One lysine dominates this site. It sits on a helix of the target, and the starting binder crowds around it with a tryptophan and several aspartates. The target is a bacterial transcriptional regulator of the HxlR family, a group of DNA-binding proteins. All structures and binding outcomes here were computed, not measured at the bench.

Target sequence: MLSNGKCPKNILSIKDALEAVEGRWKLLILFSLSTGTKRFKELGREVSWITDKTLSRELKLLESNKLITRKVFDTFPPAVEYTITEHGKSLEKVIEELHYWGLAHRKEVLGK
Starting binder, a 73-residue minibinder: SHERAVERALRIAESTGTPVSAEVADQLREYLARHGDDDRGRELADAIDRWFEDDDDDDDPEDFIDFLLARLN

The predicted pose of the binder on its target:
Amino acid sequence: MLSNGKCPKNILSIKDALEAVEGRWKLLILFSLSTGTKRFKELGREVSWITDKTLSRELKLLESNKLITRKVFDTFPPAVEYTITEHGKSLEKVIEELHYWGLAHRKEVLGK
Amino acid sequence: SHERAVERALRIAESTGTPVSAEVADQLREYLARHGDDDRGRELADAIDRWFEDDDDDDDPEDFIDFLLARLN
């Protein structure tokens, strides 16, 4: 509760959240995966302007934070699929709040 | 051209020295035998070229090997 003017716990937890989802791409990738399991090329098509090198790096970071899983199928050629986890889905409320805050922010800055 | 891009990828996979890289090298050779002259072979070669033209400083060969594994299908 912020009424006493101190939030040391909130500062540390906010830092952890930013490290997990910060940057231009992580939430966009999670949004793409919220509609179902995808392969690398499908993700590259859905997340506009991301390069393959950036996508590969972002997927590893999302996996290391347990927001997605990567599955390799023993087929020929091998199929690799990416799936959002329940932990990744728990970000839905955070994304929704960012959306509403972004709308209000845009109106404040641009007068629309 | 596309042969040079795929030969570069093969050299990296063969020289990386992990079990995953050896498997990727085998898969890459077989992919080329199946698709070397078609649109899928050219698409792979173009993707390899774009990987190395990207100015991002990630040049870890194991990251490239992981990308190849995901991209082959």
């Amino acid at each position: 509760m912020l009424s006493n003017g101190k939030c040391p716990k909130n500062i540390l937890s906010i830092k952890d959240a930013l490290e997990a989802v910060e940057g231009r791409w992580k939430l966009l990738i999670l949004f793409s995966l919220s509609t179902g399991t995808k392969r690398f090329k499908e993700l590259g098509r859905e997340v506009s302007w991301i390069t393959d090198k950036t996508l590969s790096r972002e997927l590893k970071l999302l996996e290391s934070n347990k927001l997605i899983t990567r599955k390799v199928f023993d087929t020929f050629p091998p199929a690799v699929e990416y799936t959002i986890t329940e932990h990744g889905k728990s970000l839905e409320k955070v994304i929704e709040e960012l959306h509403y805050w972004g709308l209000a922010h845009r109106k404040e800055v641009l007068g629309k | 051209s596309h042969e040079r891009a795929v030969e570069r990828a093969l050299r990296i996979a063969e020289s990386t020295g992990t079990p995953v890289s050896a498997e990727v090298a085998d898969q890459l050779r077989e992919y080329l035998a199946r698709h070397g002259d078609d649109d899928r072979g050219r698409e792979l070669a173009d993707a390899i070229d774009r990987w190395f033209e990207d100015d991002d400083d990630d040049d870890d060969p194991e990251d490239f090997i992981d990308f190849l594994l995901a991209r082959l299908n």

The lysine is the target's Lys53. In the starting model, the binder's Trp51 packed on it and on the neighboring Asp52 and Ser56, while binder residues Asp54, Asp56 and Asp58 clustered nearby. The binder's last helix lay across a second region, where Phe67 and Ala70 met the target's Phe40, and Leu69 met Val72 and Pro78. On the binder's second helix, Gln27, Glu30 and Arg34 touched the target's Phe76. The starting design was the first reference. Each trial below was built on the reference of the moment.

Trial 1 tested D56E + L72A. Asp56, in a binder loop, paired its charge with the target's Arg57, packed on Lys53 and hydrogen-bonded to Lys53 through its own backbone. Leu72, near the end of the last helix, only grazed Pro77. Versus the reference, the D56E + L72A variant was probably the weaker binder, so the reference stayed. Glu56 kept just a slight contact with Thr54, and Ala72 touched nothing consistently. The longer acid probably suited this spot less well, though the pair does not separate the two effects.

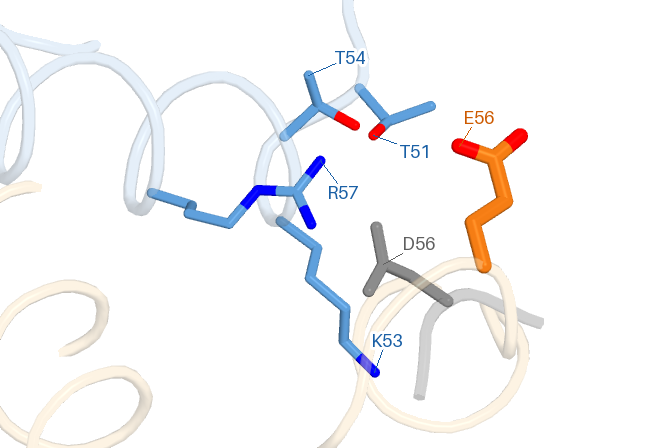
D56E near the target's Thr51, Lys53, Thr54 and Arg57, with the old side chain in gray, the new one in orange and the target's residues in blue. Each close-up shows one of several predicted models, with close polar atoms joined by dashes; the text follows the consensus of the predictions, so the two can differ.

Trial 2 tested F67H + L72H, both on the last helix. Phe67 packed on the target's Phe40 and Asp52; Leu72 had its slight contact with Pro77. Our calculations indicated that F67H + L72H strongly disfavored complex formation with the target, and the reference stayed. The variant had no reliably predicted placement, so its new contacts cannot be read. A likely factor is that histidine is smaller and more polar than the phenylalanine that had faced Phe40.

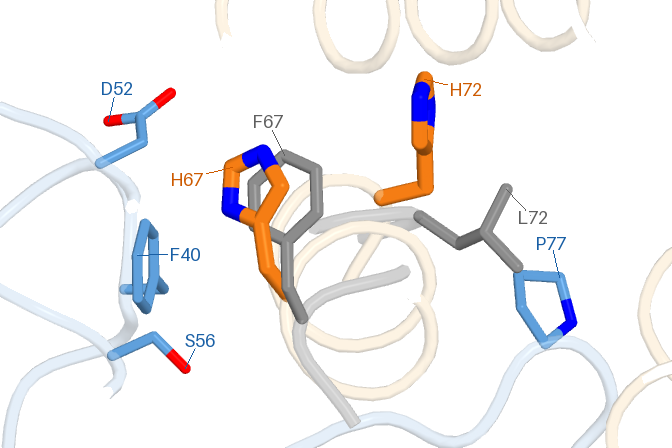
F67H and L72H, shown with the target's Phe40, Asp52, Ser56 and Pro77.

Trial 3 tested D57Y + N73S. Asp57, in the loop beside Lys53, had no lasting contact with the target. Asn73, the binder's final residue, packed on Pro77. By prediction, D57Y + N73S left the design a stronger binder, and both replacements were carried into a new reference. Tyr57 packed on Lys53, Thr54 and Arg57. Ser73 packed on Ala79, and its side chain hydrogen-bonded to the backbone of Val80. Glu43 lost its salt bridge with Lys41, and Asp56 no longer packed on Lys53. The tyrosine's large ring probably helped by covering surface that the aspartate had left untouched, but the serine may deserve part of the credit.

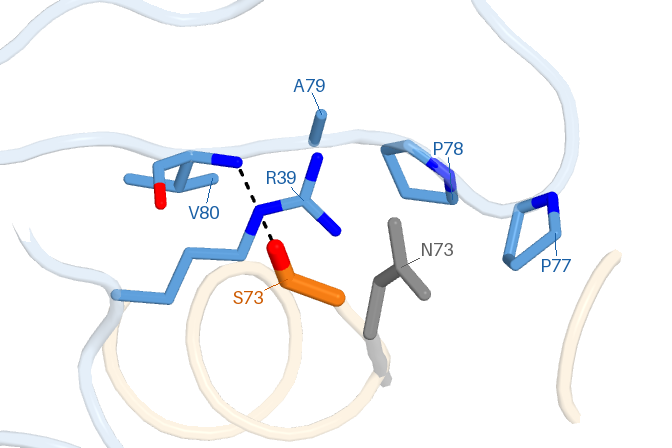
N73S beside the target's Arg39, Pro77, Pro78, Ala79 and Val80.

Trial 4 tested D66A + A70E on the last helix. Asp66 packed on the target's Lys60 and formed a salt bridge with it; Ala70 packed on Phe40 and Val80. Binding-wise, the D66A + A70E variant was predicted to be badly impaired, and the reference stayed. No dependable arrangement of the complex emerged, so no contacts can be listed. The pair removed a negative partner from Lys60 and set a charge against a largely hydrophobic patch, and either change could plausibly hurt.

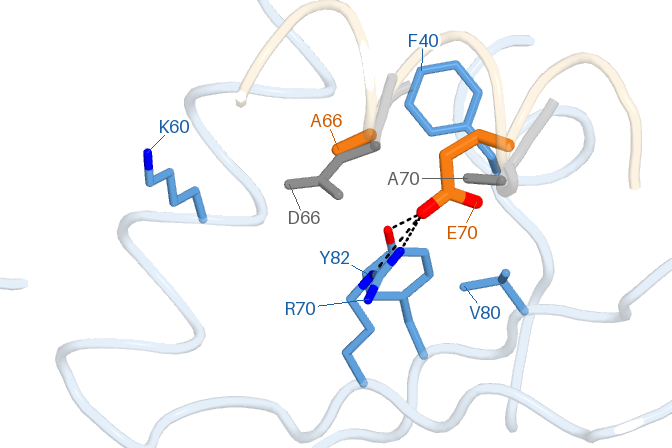
D66A and A70E, with the target's Phe40, Lys60, Arg70, Val80 and Tyr82.

Trial 5 tested D59E + S73K. Asp59, in the loop before the last helix, formed a salt bridge with Lys53. Ser73 held its place against Ala79 and the Val80 backbone. Engagement of the target by the D59E + S73K variant was predicted to wane sharply, and the reference stayed. The complex could not be placed with confidence. One plausible cause is that lysine is much longer than serine and carries a charge, but the acid had changed length too.

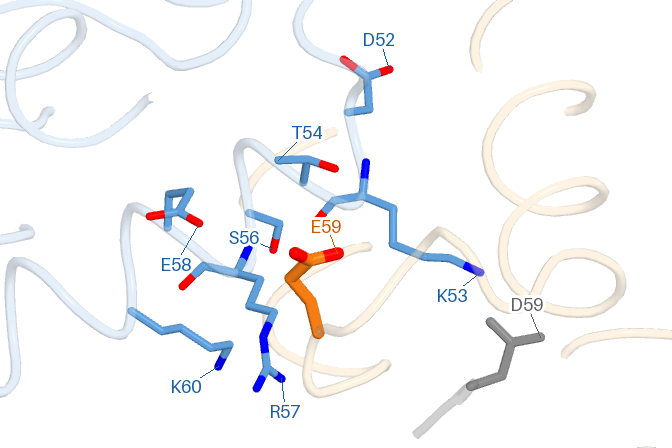
D59E laid onto the earlier design's pose, near the target's Lys53, Arg57 and Lys60.

Trial 6 tested E30M + A70Y. Glu30, on the second helix, packed on the target's Phe76, and Ala70 packed on Phe40 and Val80. Versus the reference, the E30M + A70Y variant was probably a far weaker binder, and the reference stayed. Again the prediction gave no trustworthy pose. Tyrosine is far bulkier than alanine and may not have fitted against Phe40 and Val80; the part played by Met30 is unknown.

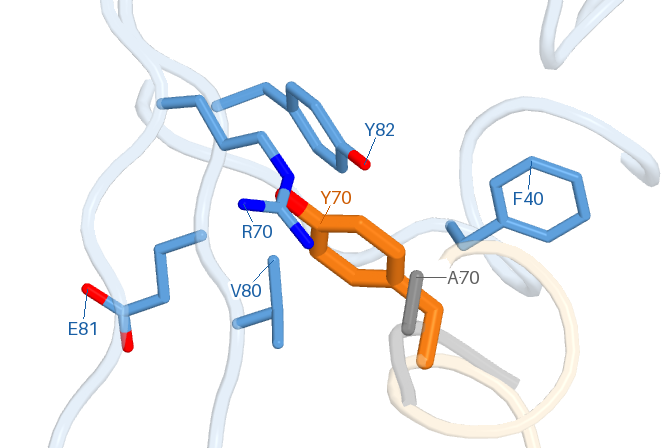
A70Y laid onto the earlier design's pose, near the target's Phe40, Val80 and Tyr82.

Trial 7 tested D63R + L69M + R71Y, all on the last helix. Asp63 packed on and paired with the target's Lys60. Leu69 packed on Val72, Pro78 and Val80. Arg71 packed on Phe40 and Lys41, with its positive charge close to that of Lys41. Our calculations indicated that D63R + L69M + R71Y was roughly neutral toward complex formation with the target, so the reference stayed. Arg63 now sat near Arg57, another positive charge. Met69 kept the two valines but not Pro78, Tyr71 kept both of the old contacts at its position, and Glu23 picked up Pro78. Perhaps the loss of the Lys60 salt bridge offset the removal of the like charges at position 71.

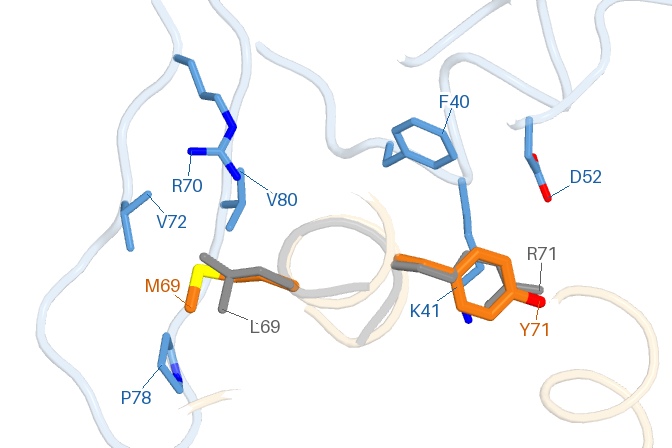
L69M and R71Y, with the target's Phe40, Lys41, Val72, Pro78 and Val80.

Trial 8 tested Q27H + L69E + R71Y. Gln27, on the second helix, packed on the target's Pro78; Leu69 and Arg71 had the contacts just described. By prediction, Q27H + L69E + R71Y left the design a stronger binder, and all three replacements were carried into a new reference. His27 still packed on Pro78, and Tyr71 still packed on Phe40 and Lys41. Glu69 kept the two valines and added a salt bridge with Arg70. Asp66 gained a backbone hydrogen bond to Arg70, and Ala70 gained packing on Tyr82. The new opposite-charge pair at Arg70 is the likeliest contributor, though three changes came together.

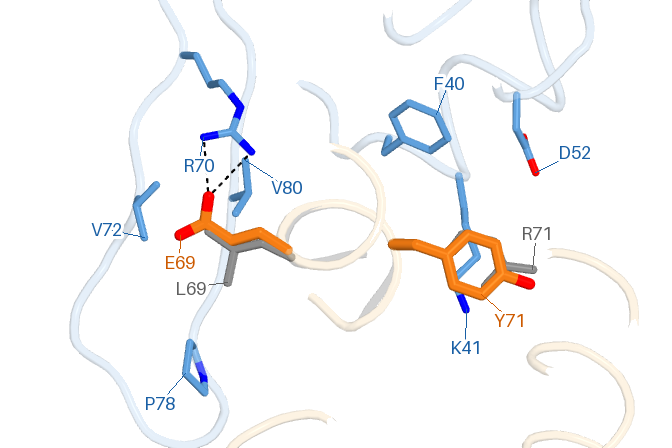
L69E and R71Y, with the target's Phe40, Lys41, Arg70, Val72 and Val80.

Trial 9 tested E30R + F67W. Glu30 now had only a marginal contact with the target's Phe76, while Phe67 packed on Phe40 and Asp52. Binding-wise, the E30R + F67W variant was predicted to be severely impaired, and the reference stayed. The modelled complex was too uncertain to read contacts from. Tryptophan is larger than phenylalanine and may have been too big for the space beside Phe40, but this pair alone cannot show it.

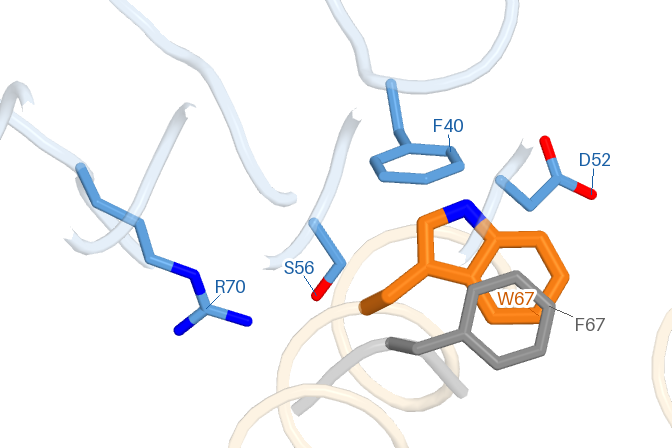
F67W laid onto the earlier design's pose, near the target's Phe40, Asp52, Ser56 and Arg70.

Trial 10 tested E43S + S73A. Glu43, on the third helix, made slight contact with the target's Lys41. Ser73 packed on Ala79 and Val80 and hydrogen-bonded to the Val80 backbone. Engagement of the target by the E43S + S73A variant was predicted to wane, and the reference stayed. Ser43 reached nothing consistently. Ala73 kept the packing but lost the hydrogen bond, since its side chain cannot form one, and that loss is a reasonable suspect.

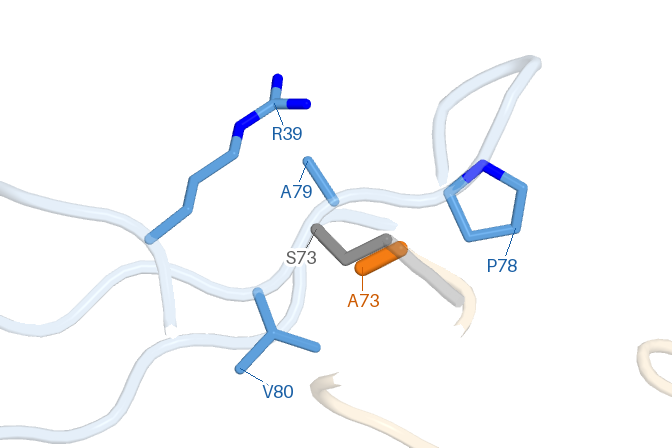
S73A beside the target's Arg39, Pro78, Ala79 and Val80.

Trial 11 tested R34K + D54N. Arg34, on the second helix, packed on the target's Phe76. Asp54, in the loop, hydrogen-bonded to Thr51 and packed on Lys53, with a further backbone hydrogen bond to Lys53. Versus the reference, the R34K + D54N variant was probably about equally good as a binder, so the reference stayed. Lys34 lost Phe76, while Asn54 kept every contact of the old aspartate. Asparagine is close to aspartate in size and still polar, which may be why the loop tolerated it.

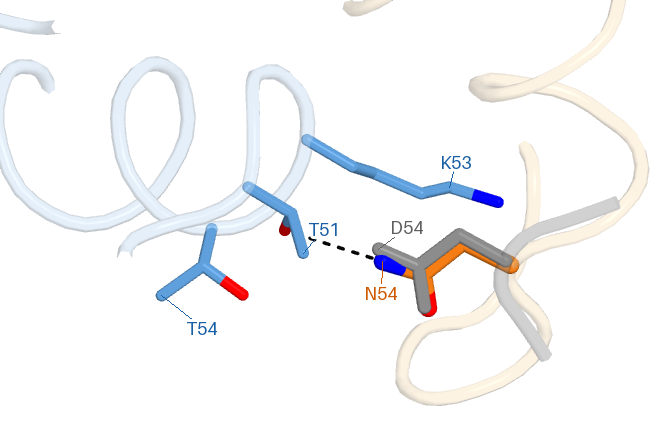
D54N near the target's Thr51, Lys53 and Thr54.

Trial 12 tested W51N + E69Y. Trp51, on the third helix, packed on the target's Asp52, Lys53 and Ser56 and made a backbone hydrogen bond to Lys53. Glu69 paired with Arg70 and packed on Val72 and Val80. Our calculations indicated that W51N + E69Y strongly disfavored complex formation with the target, and the reference stayed. With no settled pose, the contacts cannot say which change did more. Asparagine lacks the broad aromatic surface of tryptophan, and tyrosine lacks glutamate's charge.

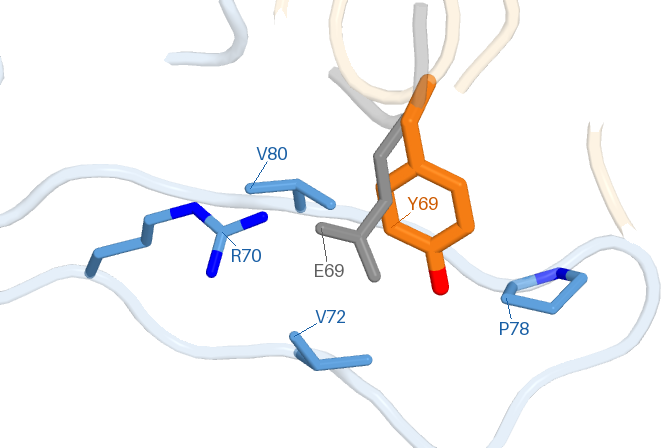
E69Y near the target's Arg70, Val72, Pro78 and Val80.

Trial 13 tested E43Y + W51F, both on the third helix. Glu43 had its slight contact with the target's Lys41, and Trp51 had the contacts given above. By prediction, E43Y + W51F left the design a much weaker binder, and the reference stayed. Phe51 held on to Lys53, including the backbone hydrogen bond, but lost Asp52 and Ser56. Tyr43 found no stable partner. Elsewhere, Tyr71 gained a backbone hydrogen bond to Lys41 and Tyr57 lost Thr54. Phenylalanine's smaller ring probably covers less of the site.

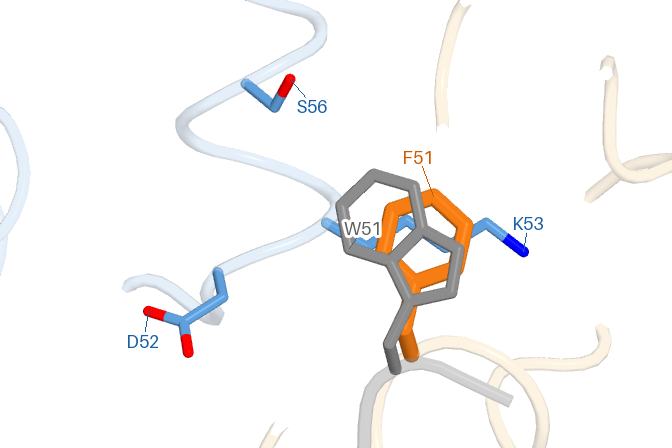
W51F against the target's Asp52, Lys53 and Ser56.

Trial 14 tested E69D + A70S. Glu69 held Arg70, Val72 and Val80 on the target; Ala70 packed on Phe40, Val80 and Tyr82. Binding-wise, the E69D + A70S variant was predicted to be strongly impaired, and the reference stayed. Asp69 kept the salt bridge but lost both valines. Ser70 kept Phe40 and hydrogen-bonded to Arg70 and Tyr82, but no longer packed on Val80. Asp66 lost its backbone hydrogen bond to Arg70. Aspartate's shorter side chain probably explains the lost valine contacts.

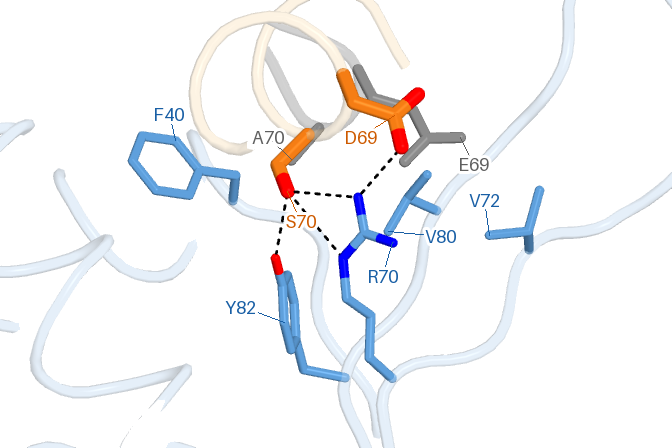
E69D and A70S, with the target's Phe40, Arg70, Val72, Val80 and Tyr82.

Trial 15 tested H27L + S73R. His27 packed on the target's Pro78; Ser73 packed on Ala79 and Val80 and hydrogen-bonded to the Val80 backbone. Engagement of the target by the H27L + S73R variant was predicted to wane, and the reference stayed. Leu27 kept no firm contact. Arg73 packed on Pro78, Ala79 and Val80 and made a backbone hydrogen bond to Arg39, but the serine's hydrogen bond was gone. Wider packing apparently did not make up for what the pair lost.

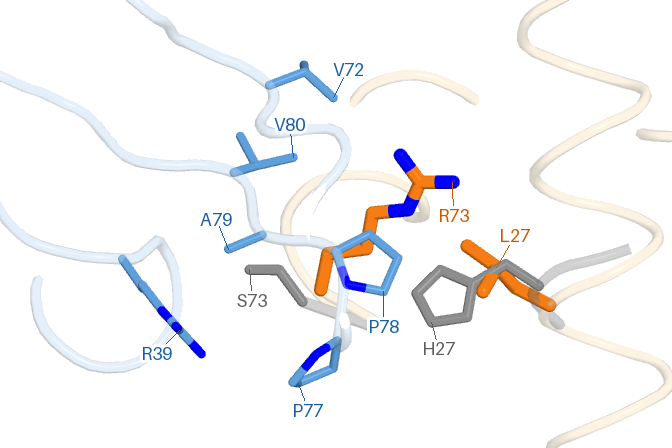
H27L and S73R, with the target's Arg39, Pro77, Pro78, Ala79 and Val80.

Trial 16 tested E69S + Y71I. Glu69 had the same three partners as before, and Tyr71 packed on the target's Phe40 and Lys41. Versus the reference, the E69S + Y71I variant was probably a far weaker binder, and the reference stayed. Ser69 made only faint contact with Arg70 and Val80. Ile71 kept Phe40 but not Lys41, and Ala70 lost Tyr82. Serine has neither the charge nor the length of glutamate, a likely part of the loss.

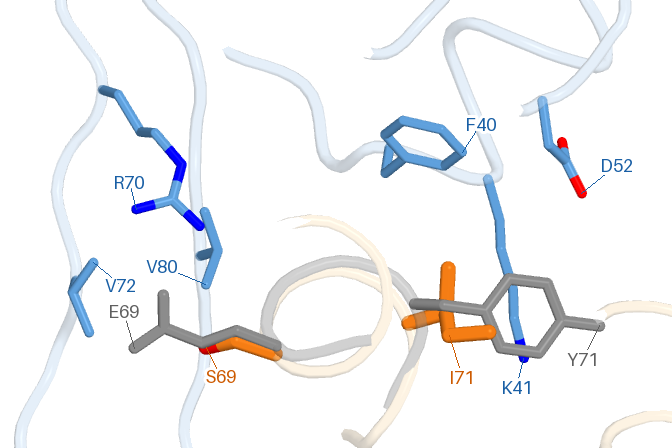
E69S and Y71I, with the target's Phe40, Lys41, Arg70, Val72 and Val80.

Trial 17 tested E30R + D60T. Glu30 made slight contact with the target's Phe76, and Asp60, in the loop before the last helix, had no steady partner. Our calculations indicated that E30R + D60T favored complex formation with the target, and both replacements were carried into a new reference. Arg30 packed on Phe76, whereas Thr60 still touched nothing. Around Lys53, Asp56 gained a hydrogen bond to Thr54, Tyr57 gained one to the Lys53 backbone, and Asp59 gained packing on Lys53. Trp51 lost its backbone hydrogen bond and Tyr57 lost Thr54. Arginine's long, positively charged side chain probably suits an aromatic ring; the contacts do not reveal what Thr60 contributed. E30R had also been part of trial 9, which puts more suspicion on F67W there, without proving it.

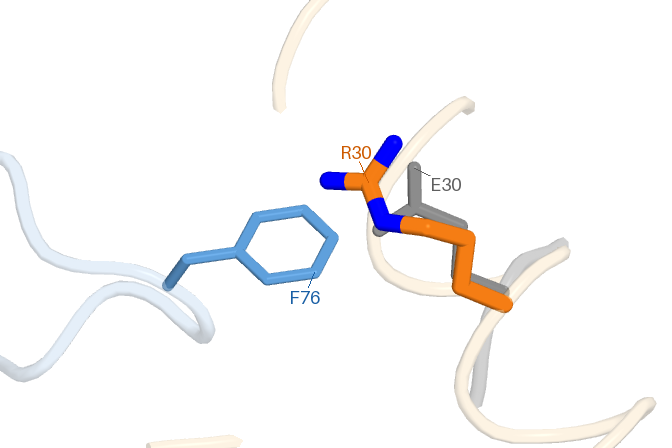
E30R beside the target's Phe76.

Trial 18 tested F67Y + E69R. Phe67 packed on the target's Phe40 and Asp52, and Glu69 paired with Arg70 while packing on Val72 and Val80. By prediction, F67Y + E69R left the design a weaker binder, and the reference stayed. Tyr67 kept both contacts and added a hydrogen bond to Asp52. Arg69 kept the valines but brought a positive charge close to Arg70. Asp66 lost its backbone hydrogen bond to Arg70, and Ala70 lost Tyr82. Repulsion between the two arginines is the likeliest cost.

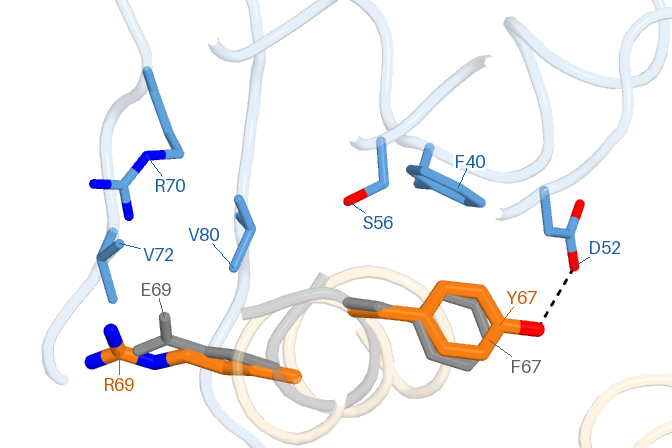
F67Y and E69R, with the target's Phe40, Asp52, Arg70, Val72 and Val80.

The best design overall was therefore the one from trial 17, predicted to bind far better than the starting binder. It carries Q27H, E30R, D57Y, D60T, L69E, R71Y and N73S.

Final binder: SHERAVERALRIAESTGTPVSAEVADHLRRYLARHGDDDRGRELADAIDRWFEDDDYDDTPEDFIDFLEAYLS

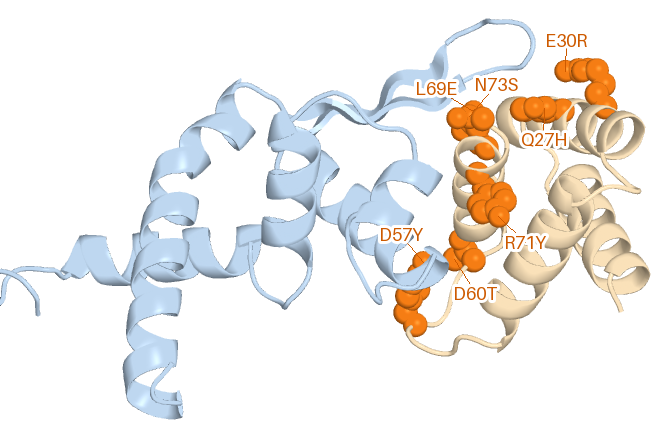
The whole final complex, with the target in pale blue, the binder in pale orange and the side chains that differ from the start as orange spheres.

What does this target want from a binder? Around Lys53, the predictions favor a broad aromatic at position 51, where both Asn and Phe came with large losses. They also favor Tyr at 57 and a loop rich in acids. Asp56 and Asp59 are best left alone, since lengthening either to Glu came with a loss, though always beside another change. Asn at 54 seems tolerable.

Against Phe40, the predictions favor Phe at 67 and a small, apolar Ala at 70. His, Trp and Tyr at 67 all sat in weaker variants, as did Glu, Tyr and Ser at 70. Tyr at 71 suits Phe40 and Lys41 without adding another positive charge.

Facing Arg70 and its neighboring valines, position 69 favors an acid long enough to reach both. Asp came with the loss of the valines, Ser with the loss of the salt bridge, and Arg with a like charge. Asp66, beside Lys60, also looks worth keeping, although its only replacement came together with A70E.

At the edges, the predictions favor Arg at 30 against Phe76, His at 27 against Pro78, and Ser at 73, where Ala, Lys and Arg all appeared in weaker variants. The things to avoid are positive charge near Arg70, bulk or polarity at position 70, and a smaller side chain in place of Trp51. Because every trial combined replacements, these remain computed tendencies, and single changes tested at the bench would be the way to check them.